The target was the molybdopterin synthase catalytic subunit from a Verrucomicrobiota bacterium.

Target sequence: MNPDELLITDQPIAGAEAAPWPAGGASGAVVVFWGVVRDLEAGAKIAALDYTAFRPMAEHQFRKILAEARERWPLQRVRVVHRLGVVAVGEASLLVRVESAHRAEAFAAAQFVINELKQRLPIWKEAVM

Starting nanobody binder (numbered sequentially along the chain): QVQLVETGGGLVQAGGSLRLSCAASGSTDSIRFLGWFRQAPGKEREFVATILLSFDETYYADSVKGRFTISRDNGKNMVYLQMHSLKPEDTAIYYCAALPAGELDDDGLDIYWGQGTQVTVSS

A model of the two together, with the target as the first chain:
């Protein structure tokens, strides 16, 4: 797996992952999505979510998702970072960054990638009170 | 929500076979993965096998590839683990597990565990 496309990490997601626009001239649009832990889970107040993943299958499914996205849209770059372990309320568990020449592809591909990640990656969470 | 009931554990000699079954019931619409974990005495629970339900794709831990096969009933919430060429190292409590979809709604992604079924492989 190319770590520049998918990173599963025990460390906080650095703000630099959302870094300003690309310099190379080919990308005219960048869409950034942050998944942030909210203080309510299944109707109960929580302090954090504890994330676990089965990394080999997560990487396998992401590779397929990325290939499907690139088949549909011309994309310059796709970057996904998912944090594991205890992620406190207000901290990010997920970053998705999509770069393309024009905005339509970036929005469409970002939505597709996020939806497919939620459906296909074996990443689960447990509430911490 | 989800209740998981395992059957099929027991005592078997090395080289033998067993088939585990797991029935899932309750609010099963959000389940994305059904699978098996195991826990040997003094060790952490470890992944064994899973099916990604929407694509019928299977995945196995390296330690069981070629010996274990996970499968399910067509359209039913039943999952099976067929175990062949059992080794003493396979001795453990085997847990069925259900993993719901990722968070687009507030239904928590609490992993659901069965009560477990003992598999003992004697030499």
């Amino acid at each position: 797996m190319n770590p520049d496309e998918l990173l599963i990490t025990d460390q906080p997601i650095a703000g630099a992952e959302a870094a300003p626009w690309p310099a190379g001239g080919a990308s005219g649009a960048v869409v950034v999505f942050w998944g942030v832990v909210r203080d309510l889970e299944a109707g109960a107040k929580i302090a954090a979510l504890d994330y676990t993943a089965f990394r080999p299958m997560a990487e396998h499914q992401f590779r397929k998702i990325l290939a499907e996205a690139r088949e549909r849209w011309p994309l310059q770059r796709v970057r996904v970072v998912h944090r594991l372990g205890v992620v406190a309320v207000g901290e990010a568990s997920l970053l998705v960054r999509v770069e393309s020449a024009h905005r339509a592809e970036a929005f469409a591909a970002a939505q597709f990638v996020i939806n497919e990640l939620k459906q296909r990656l074996p990443i689960w969470k447990e509430a911490v009170m | 929500q989800v209740q998981l009931v395992e059957t099929g554990g027991g005592l078997v000699q090395a080289g033998g076979s067993l088939r585990l079954s797991c029935a899932a019931s309750g609010s099963t619409d959000s389940i994305r993965f059904l699978g098996w974990f195991r826990q040997a005495p003094g060790k952490e629970r470890e992944f064994v096998a899973t099916i990604l339900l929407s694509f019928d794709e299977t995945y196995y831990a390296d330690s069981v590839k070629g010996r274990f096969t996970i499968s399910r009933d067509n359209g039913k919430n039943m999952v099976y683990l067929q175990m062949h060429s059992l080794k003493p190292e396979d001795t453990a409590i085997y847990y069925c597990a259900a993993l719901p979809a990722g968070e687009l709604d507030d239904d928590g992604l609490d992993i659901y565990w069965g009560q477990g079924t003992q598999v003992t492989v004697s030499s």

All structures and outcomes here were computed predictions, and no binding was measured.

## Trial 1: Gly102Glu/Leu109Val

With Gly102Glu/Leu109Val in CDR3, predicted binding was essentially unaffected. Gly102 had made a backbone hydrogen bond with target Lys118, whereas glutamate formed a salt bridge with it. Leu109 had only grazed target Lys125, while valine bonded to its backbone and lay against target Trp124. The binder shifted, gaining hydrogen bonds to target Arg38 and Tyr51 but losing packing against Gln119 and Lys118. Gains and losses may have cancelled, and the starting design remained the parent sequence.

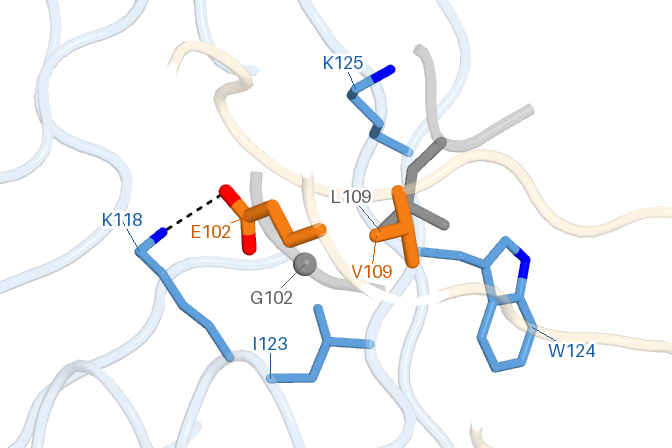
Gly102Glu/Leu109Val near target Lys118, Trp124 and Lys125, with old side chains in gray, new ones in orange and target residues in blue. Only one of the repeated predictions is pictured each time, with dashes for its possible hydrogen bonds; only those that persist from model to model count as bonds in the text.

## Trial 2: Leu52Ile

Bearing Leu52Ile in CDR2, the binder was predicted to bind less strongly. Leu52 had rested against target Gln61 and Arg120, but the variant could not be placed reliably on the target. Isoleucine branches closer to the backbone, so shape may have mattered here as well as hydrophobicity. The substitution was dropped.

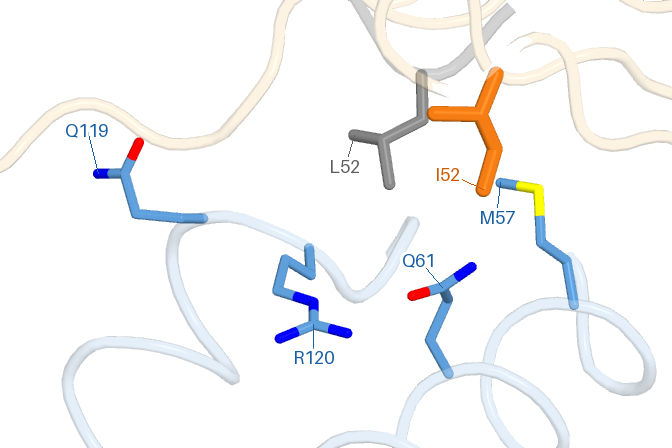
Leu52Ile with target Met57, Gln61 and Arg120.

## Trial 3: Ile111Phe

For Ile111Phe in CDR3, the computed verdict was worse. Ile111 had leaned on target Trp124, and with phenylalanine no dependable binding arrangement emerged. An aromatic ring may have been too bulky beside the tryptophan. The parent sequence was unchanged.

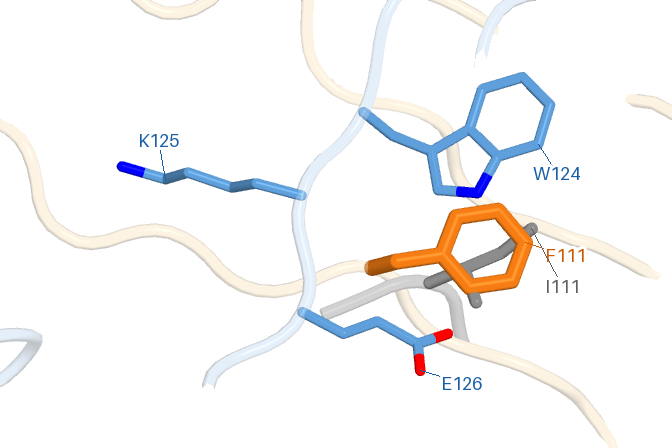
Ile111Phe with target Trp124, Lys125 and Glu126.

## Trial 4: Pro100Val

Our calculations indicated that Pro100Val in CDR3 strongly favored complex formation. Neither proline nor valine made lasting contact with the target, but the binder settled differently. Binder Tyr59 moved from target Pro56 to His60, and binder Asp106 engaged target Lys118 and Lys125, while binder Gly102 and Leu104 let go of Lys118. The effect was presumably indirect, since removing proline's ring frees the backbone and may have let the loop fit better. This variant became the parent sequence.

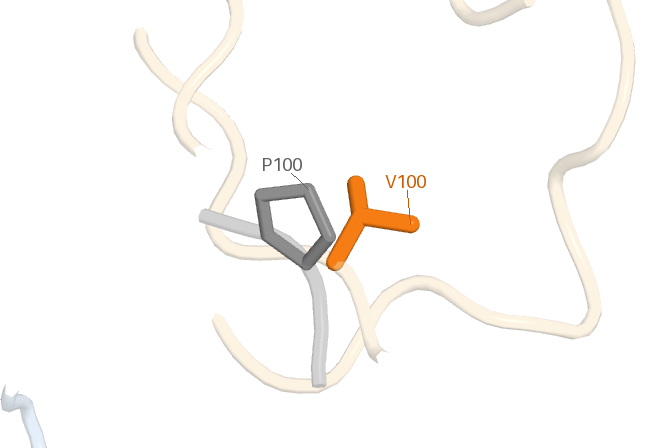
Pro100Val, with no target residue near enough to be drawn.

## Trial 5: Phe33Lys

With Phe33Lys in CDR1, predicted binding suffered greatly. Phe33 had nestled among target Met57, Arg120, Leu121 and Pro122, and the lysine variant had no reliable placement. A positive charge probably suited this largely nonpolar patch poorly, especially beside an arginine. Phe33 was retained.

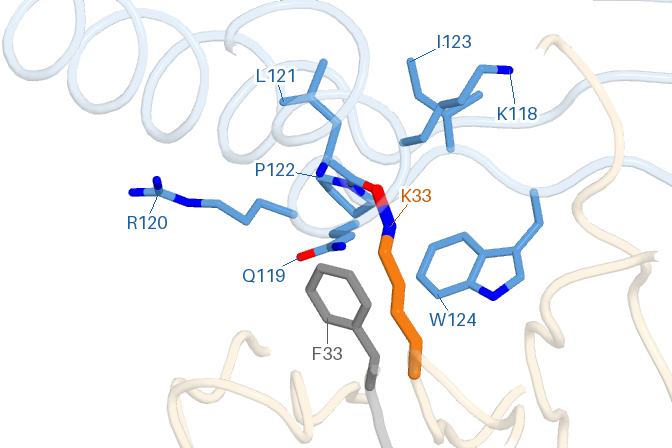
Phe33Lys with target Arg120, Leu121 and Pro122.

## Trial 6: Tyr59Asn

Bearing Tyr59Asn in CDR2, the binder was expected to bind with about the same strength. Tyr59 had touched target Met57 and His60 and hydrogen-bonded to His60 and Gln61. Asparagine gave up those bonds and sat against target Phe54 and Met57, while binder Glu57 gained packing against target Lys64. The tyrosine's hydrogen bonds therefore seemed dispensable, but the substitution was not carried forward.

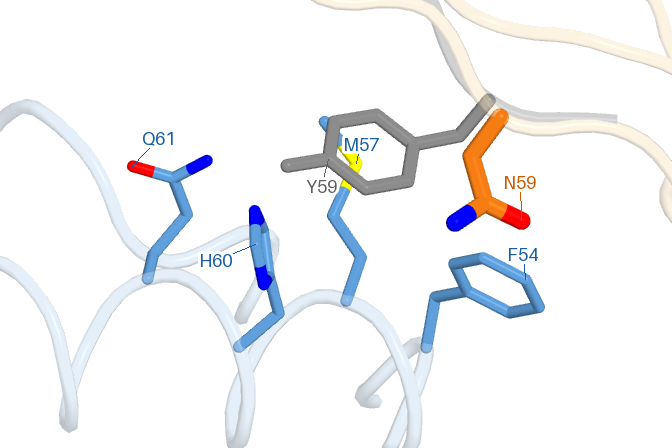
Tyr59Asn with target Phe54, Met57, His60 and Gln61.

## Trial 7: Leu52Gly/Gly108Asp

Leu52Gly/Gly108Asp, in CDR2 and CDR3, came out worse in the prediction. Glycine at 52 lost the leucine's contacts with target Gln61 and Arg120 and merely brushed Met57. Asp108 kept the backbone bond to target Lys125, adding a hydrogen bond to Tyr51 and a salt bridge with Lys118. Among other rearrangements, binder Glu57 lost its salt bridge with target Lys64. Losing the leucine was a plausible cost, given trial 2, but the substitutions were not separated, and neither was kept.

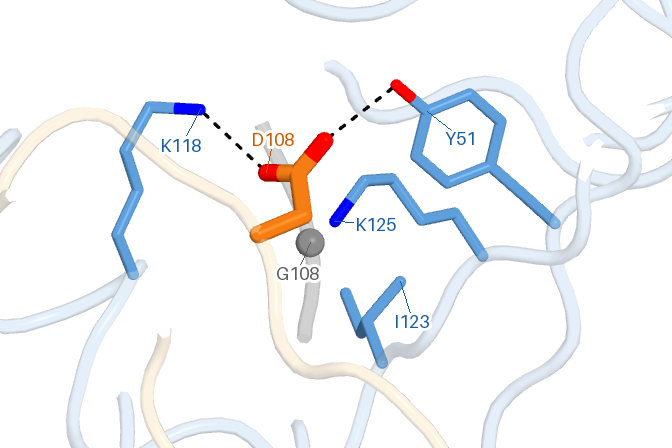
Gly108Asp with target Tyr51, Lys118 and Lys125.

## Trial 8: Asp106Gln

The calculations indicated that Asp106Gln in CDR3 favored complex formation. Asp106 had formed a salt bridge with target Arg38 and contacted Lys118 and Lys125, but it also lay near the negatively charged Glu41. Glutamine instead hydrogen-bonded to Glu41 and the backbone of Arg38 and Leu40, and lay against Val37, Arg38 and Leu49. Neighboring binder Asp107 traded contacts with target Tyr51 and Ser93 for packing against His82. Turning a repulsion into a hydrogen bond likely outweighed the lost salt bridge. Asp106Gln joined Pro100Val in the parent sequence.

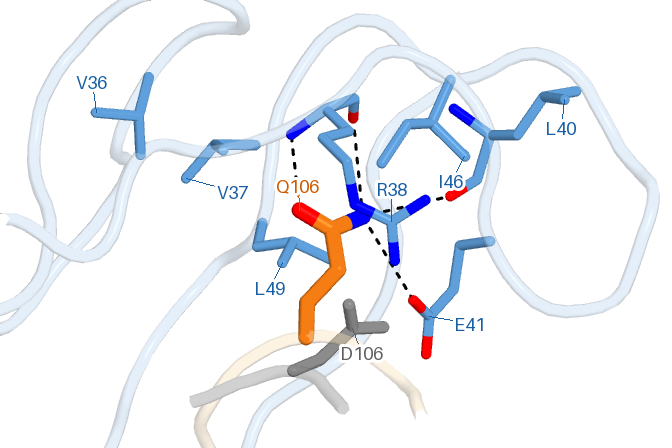
Asp106Gln with target Val37, Arg38, Leu40, Glu41 and Leu49.

## Trial 9: Thr50Met

With Thr50Met in CDR2, modelled binding hardly changed. Thr50 had sat against target Met57, whereas methionine only skimmed target Pro122. The longer side chain found no substantial new contact, and the old one apparently contributed little. The parent sequence kept threonine.

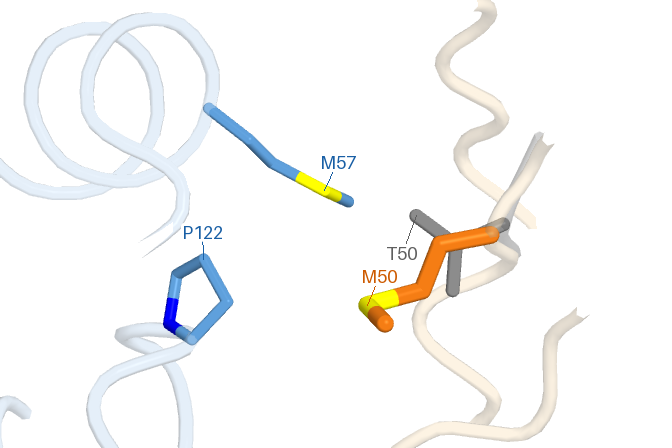
Thr50Met with target Met57 and Pro122.

## Trial 10: Tyr59Glu/Ile111Leu

Bearing Tyr59Glu/Ile111Leu, the binder had much the same predicted affinity. Glu59 kept contact with target Phe54 but lost the tyrosine's interactions with Met57, His60 and Gln61. Leu111 stayed against target Trp124 but no longer reached Glu126. Binder Asp107 gained a salt bridge with target Lys118, and binder Phe37 parted from Trp124. The result fitted a tolerant position 59 and a need for moderate size at 111, although opposing effects could not be excluded. The pair was not adopted.

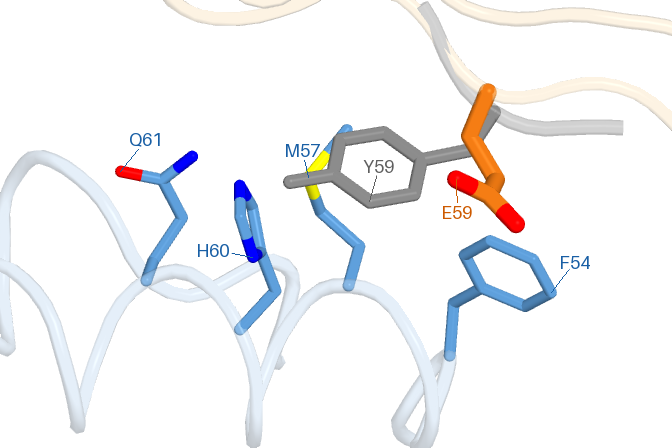
Tyr59Glu with target Phe54, Met57, His60 and Gln61.

## Trial 11: Phe33Val/Gly108Gln

For Phe33Val/Gly108Gln, the computed verdict was far worse. Valine at 33 reached only target Met57, losing Arg120, Leu121 and Pro122. Gln108 added contacts with target Tyr51, His82 and Ile123, but binder Asp107 lost its hydrogen bonds to Tyr51 and His82. Valine may have been too small to replace the ring, and glutamine may have displaced its neighbor; the trial could not apportion the loss. Both were discarded.

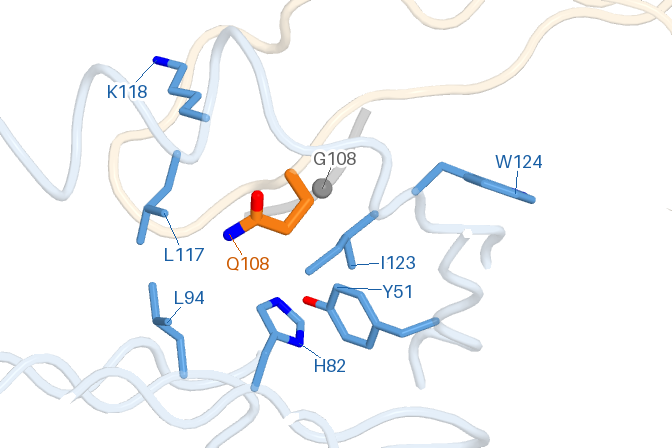
Gly108Gln with target Tyr51, His82 and Ile123.

## Trial 12: Leu99Glu/Asp110Gly

Our calculations indicated that Leu99Glu/Asp110Gly in CDR3 strongly disfavored complex formation. Leu99 had covered target Pro122 and Trp124, and Asp110 had formed a salt bridge with target Lys125 despite lying near Glu41. The variant yielded no trustworthy arrangement on the target. Placing a charge on a hydrophobic surface, removing the salt bridge or loosening the loop could each have contributed. The parent sequence stood.

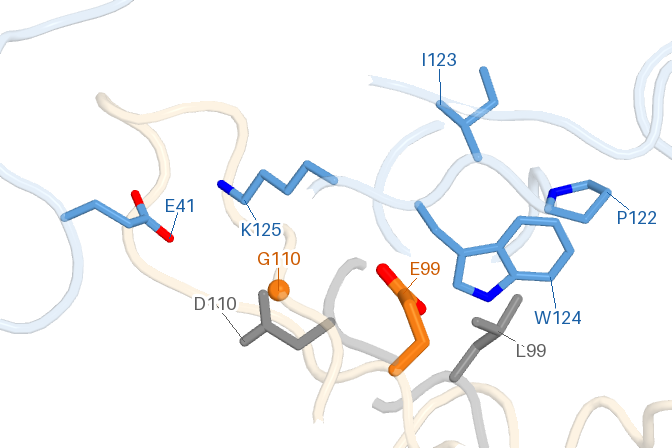
Leu99Glu/Asp110Gly with target Glu41, Pro122, Trp124 and Lys125.

## Trial 13: Phe33Gln/Ile111Trp

With Phe33Gln/Ile111Trp, predicted binding suffered. Gln33 replaced the ring's broad packing with hydrogen bonds to the backbone of target Gln119 and Arg120. Trp111 still met target Trp124 and bonded to the Ile123 backbone, but lost Glu126. Binder Leu99 moved off target Pro122 and Trp124 toward Gln119. The new polar contacts apparently did not repay the lost nonpolar ones, though either substitution could have been responsible. Neither was carried forward.

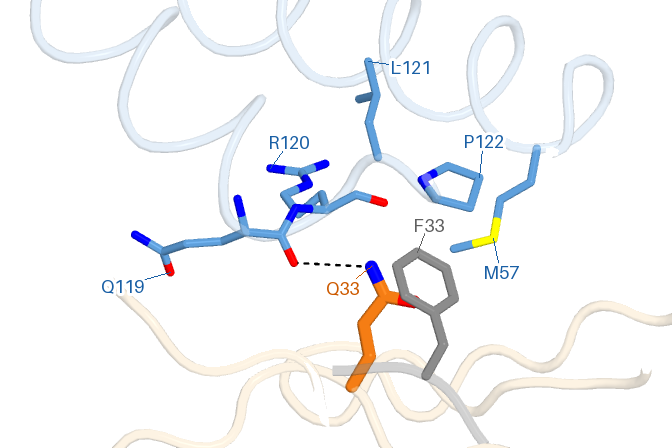
Phe33Gln with target Met57, Gln119, Arg120, Leu121 and Pro122.

## Trial 14: Phe55Asp/Ala101Val

Bearing Phe55Asp/Ala101Val, the binder was predicted to bind more strongly. In CDR2, Phe55 had rested on target Arg120, whereas aspartate hydrogen-bonded to target Gln61 and formed a salt bridge with Lys64. In CDR3, Ala101 had grazed target Gln119, and valine brushed both Gln119 and Lys118. Binder Phe37 and Thr50 also gained contact with target Phe54. An acid plausibly suited the polar, positively charged helix surface, but its share of the gain was not isolated. Both substitutions entered the parent sequence.

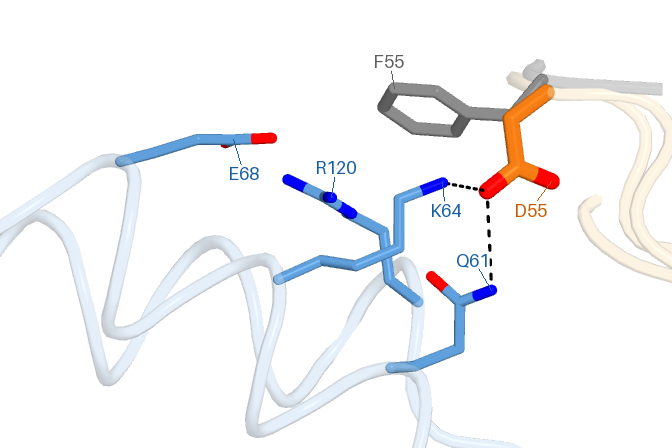
Phe55Asp with target Gln61, Lys64 and Arg120.

## Trial 15: Leu109Ile

Leu109Ile in CDR3 came out far worse in the prediction. Isoleucine preserved the leucine's backbone bonds with target Ile123 and Lys125 and its contact with Trp124, and also touched Lys118. Binder Gly108 lost its bond to target Lys125 and binder Tyr59 left target Phe54, while minor contacts appeared elsewhere. These changes did not explain so large a drop. Branching near the backbone was not an obvious cause either, since valine had been tolerated in trial 1, albeit alongside Gly102Glu in an earlier parent sequence. Leucine was retained.

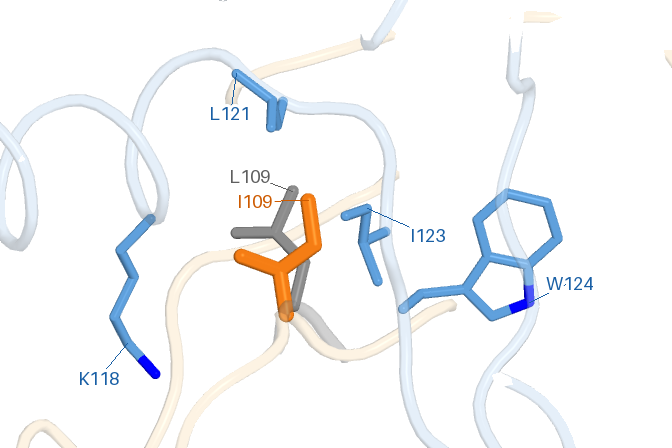
Leu109Ile with target Lys118, Ile123 and Trp124.

## Final design and target preferences

The best design carried Phe55Asp/Pro100Val/Ala101Val/Asp106Gln. It was predicted to bind far better than the starting nanobody, and its interface was modelled with confidence.

Final sequence: QVQLVETGGGLVQAGGSLRLSCAASGSTDSIRFLGWFRQAPGKEREFVATILLSDDETYYADSVKGRFTISRDNGKNMVYLQMHSLKPEDTAIYYCAALVVGELDQDGLDIYWGQGTQVTVSS

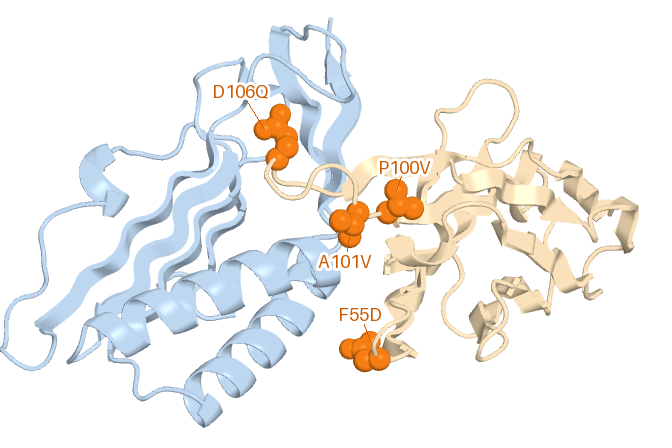
The whole final complex, with the target in pale blue, the binder in pale orange and side chains that differ from the start as orange spheres.

The predictions favored a hydrophobic center, with binder Phe33 against target Met57 and Arg120 to Pro122, and binder Leu99, Leu109 and Ile111 around target Trp124. Binder Leu109 also paired its backbone with the target strand at Ile123 and Lys125, while binder Leu52 lay against target Gln61 and Arg120. Every variant that replaced Phe33 or Leu52 fared worse.

Around this center, the predictions favored polar groups matched to the local charge. On the binder, that meant a neutral amide at 106 near target Glu41, and acids at 55 and 57 facing target Lys64, although Asp55 was tested only together with Val101. The largest gain came from valine in place of proline at binder position 100, away from direct contact. Binder positions 50 and 59 tolerated the replacements tried, without benefit.

The predictions argued against lysine at binder position 33, isoleucine at 52 or 109, and phenylalanine at 111. Evidence from paired substitutions also cautioned, less firmly, against valine or glutamine at 33, tryptophan at 111, a side chain at Gly108, and replacing Leu99 and Asp110 together. Added contacts alone were a poor guide to predicted binding, and even swaps between leucine and isoleucine could be costly.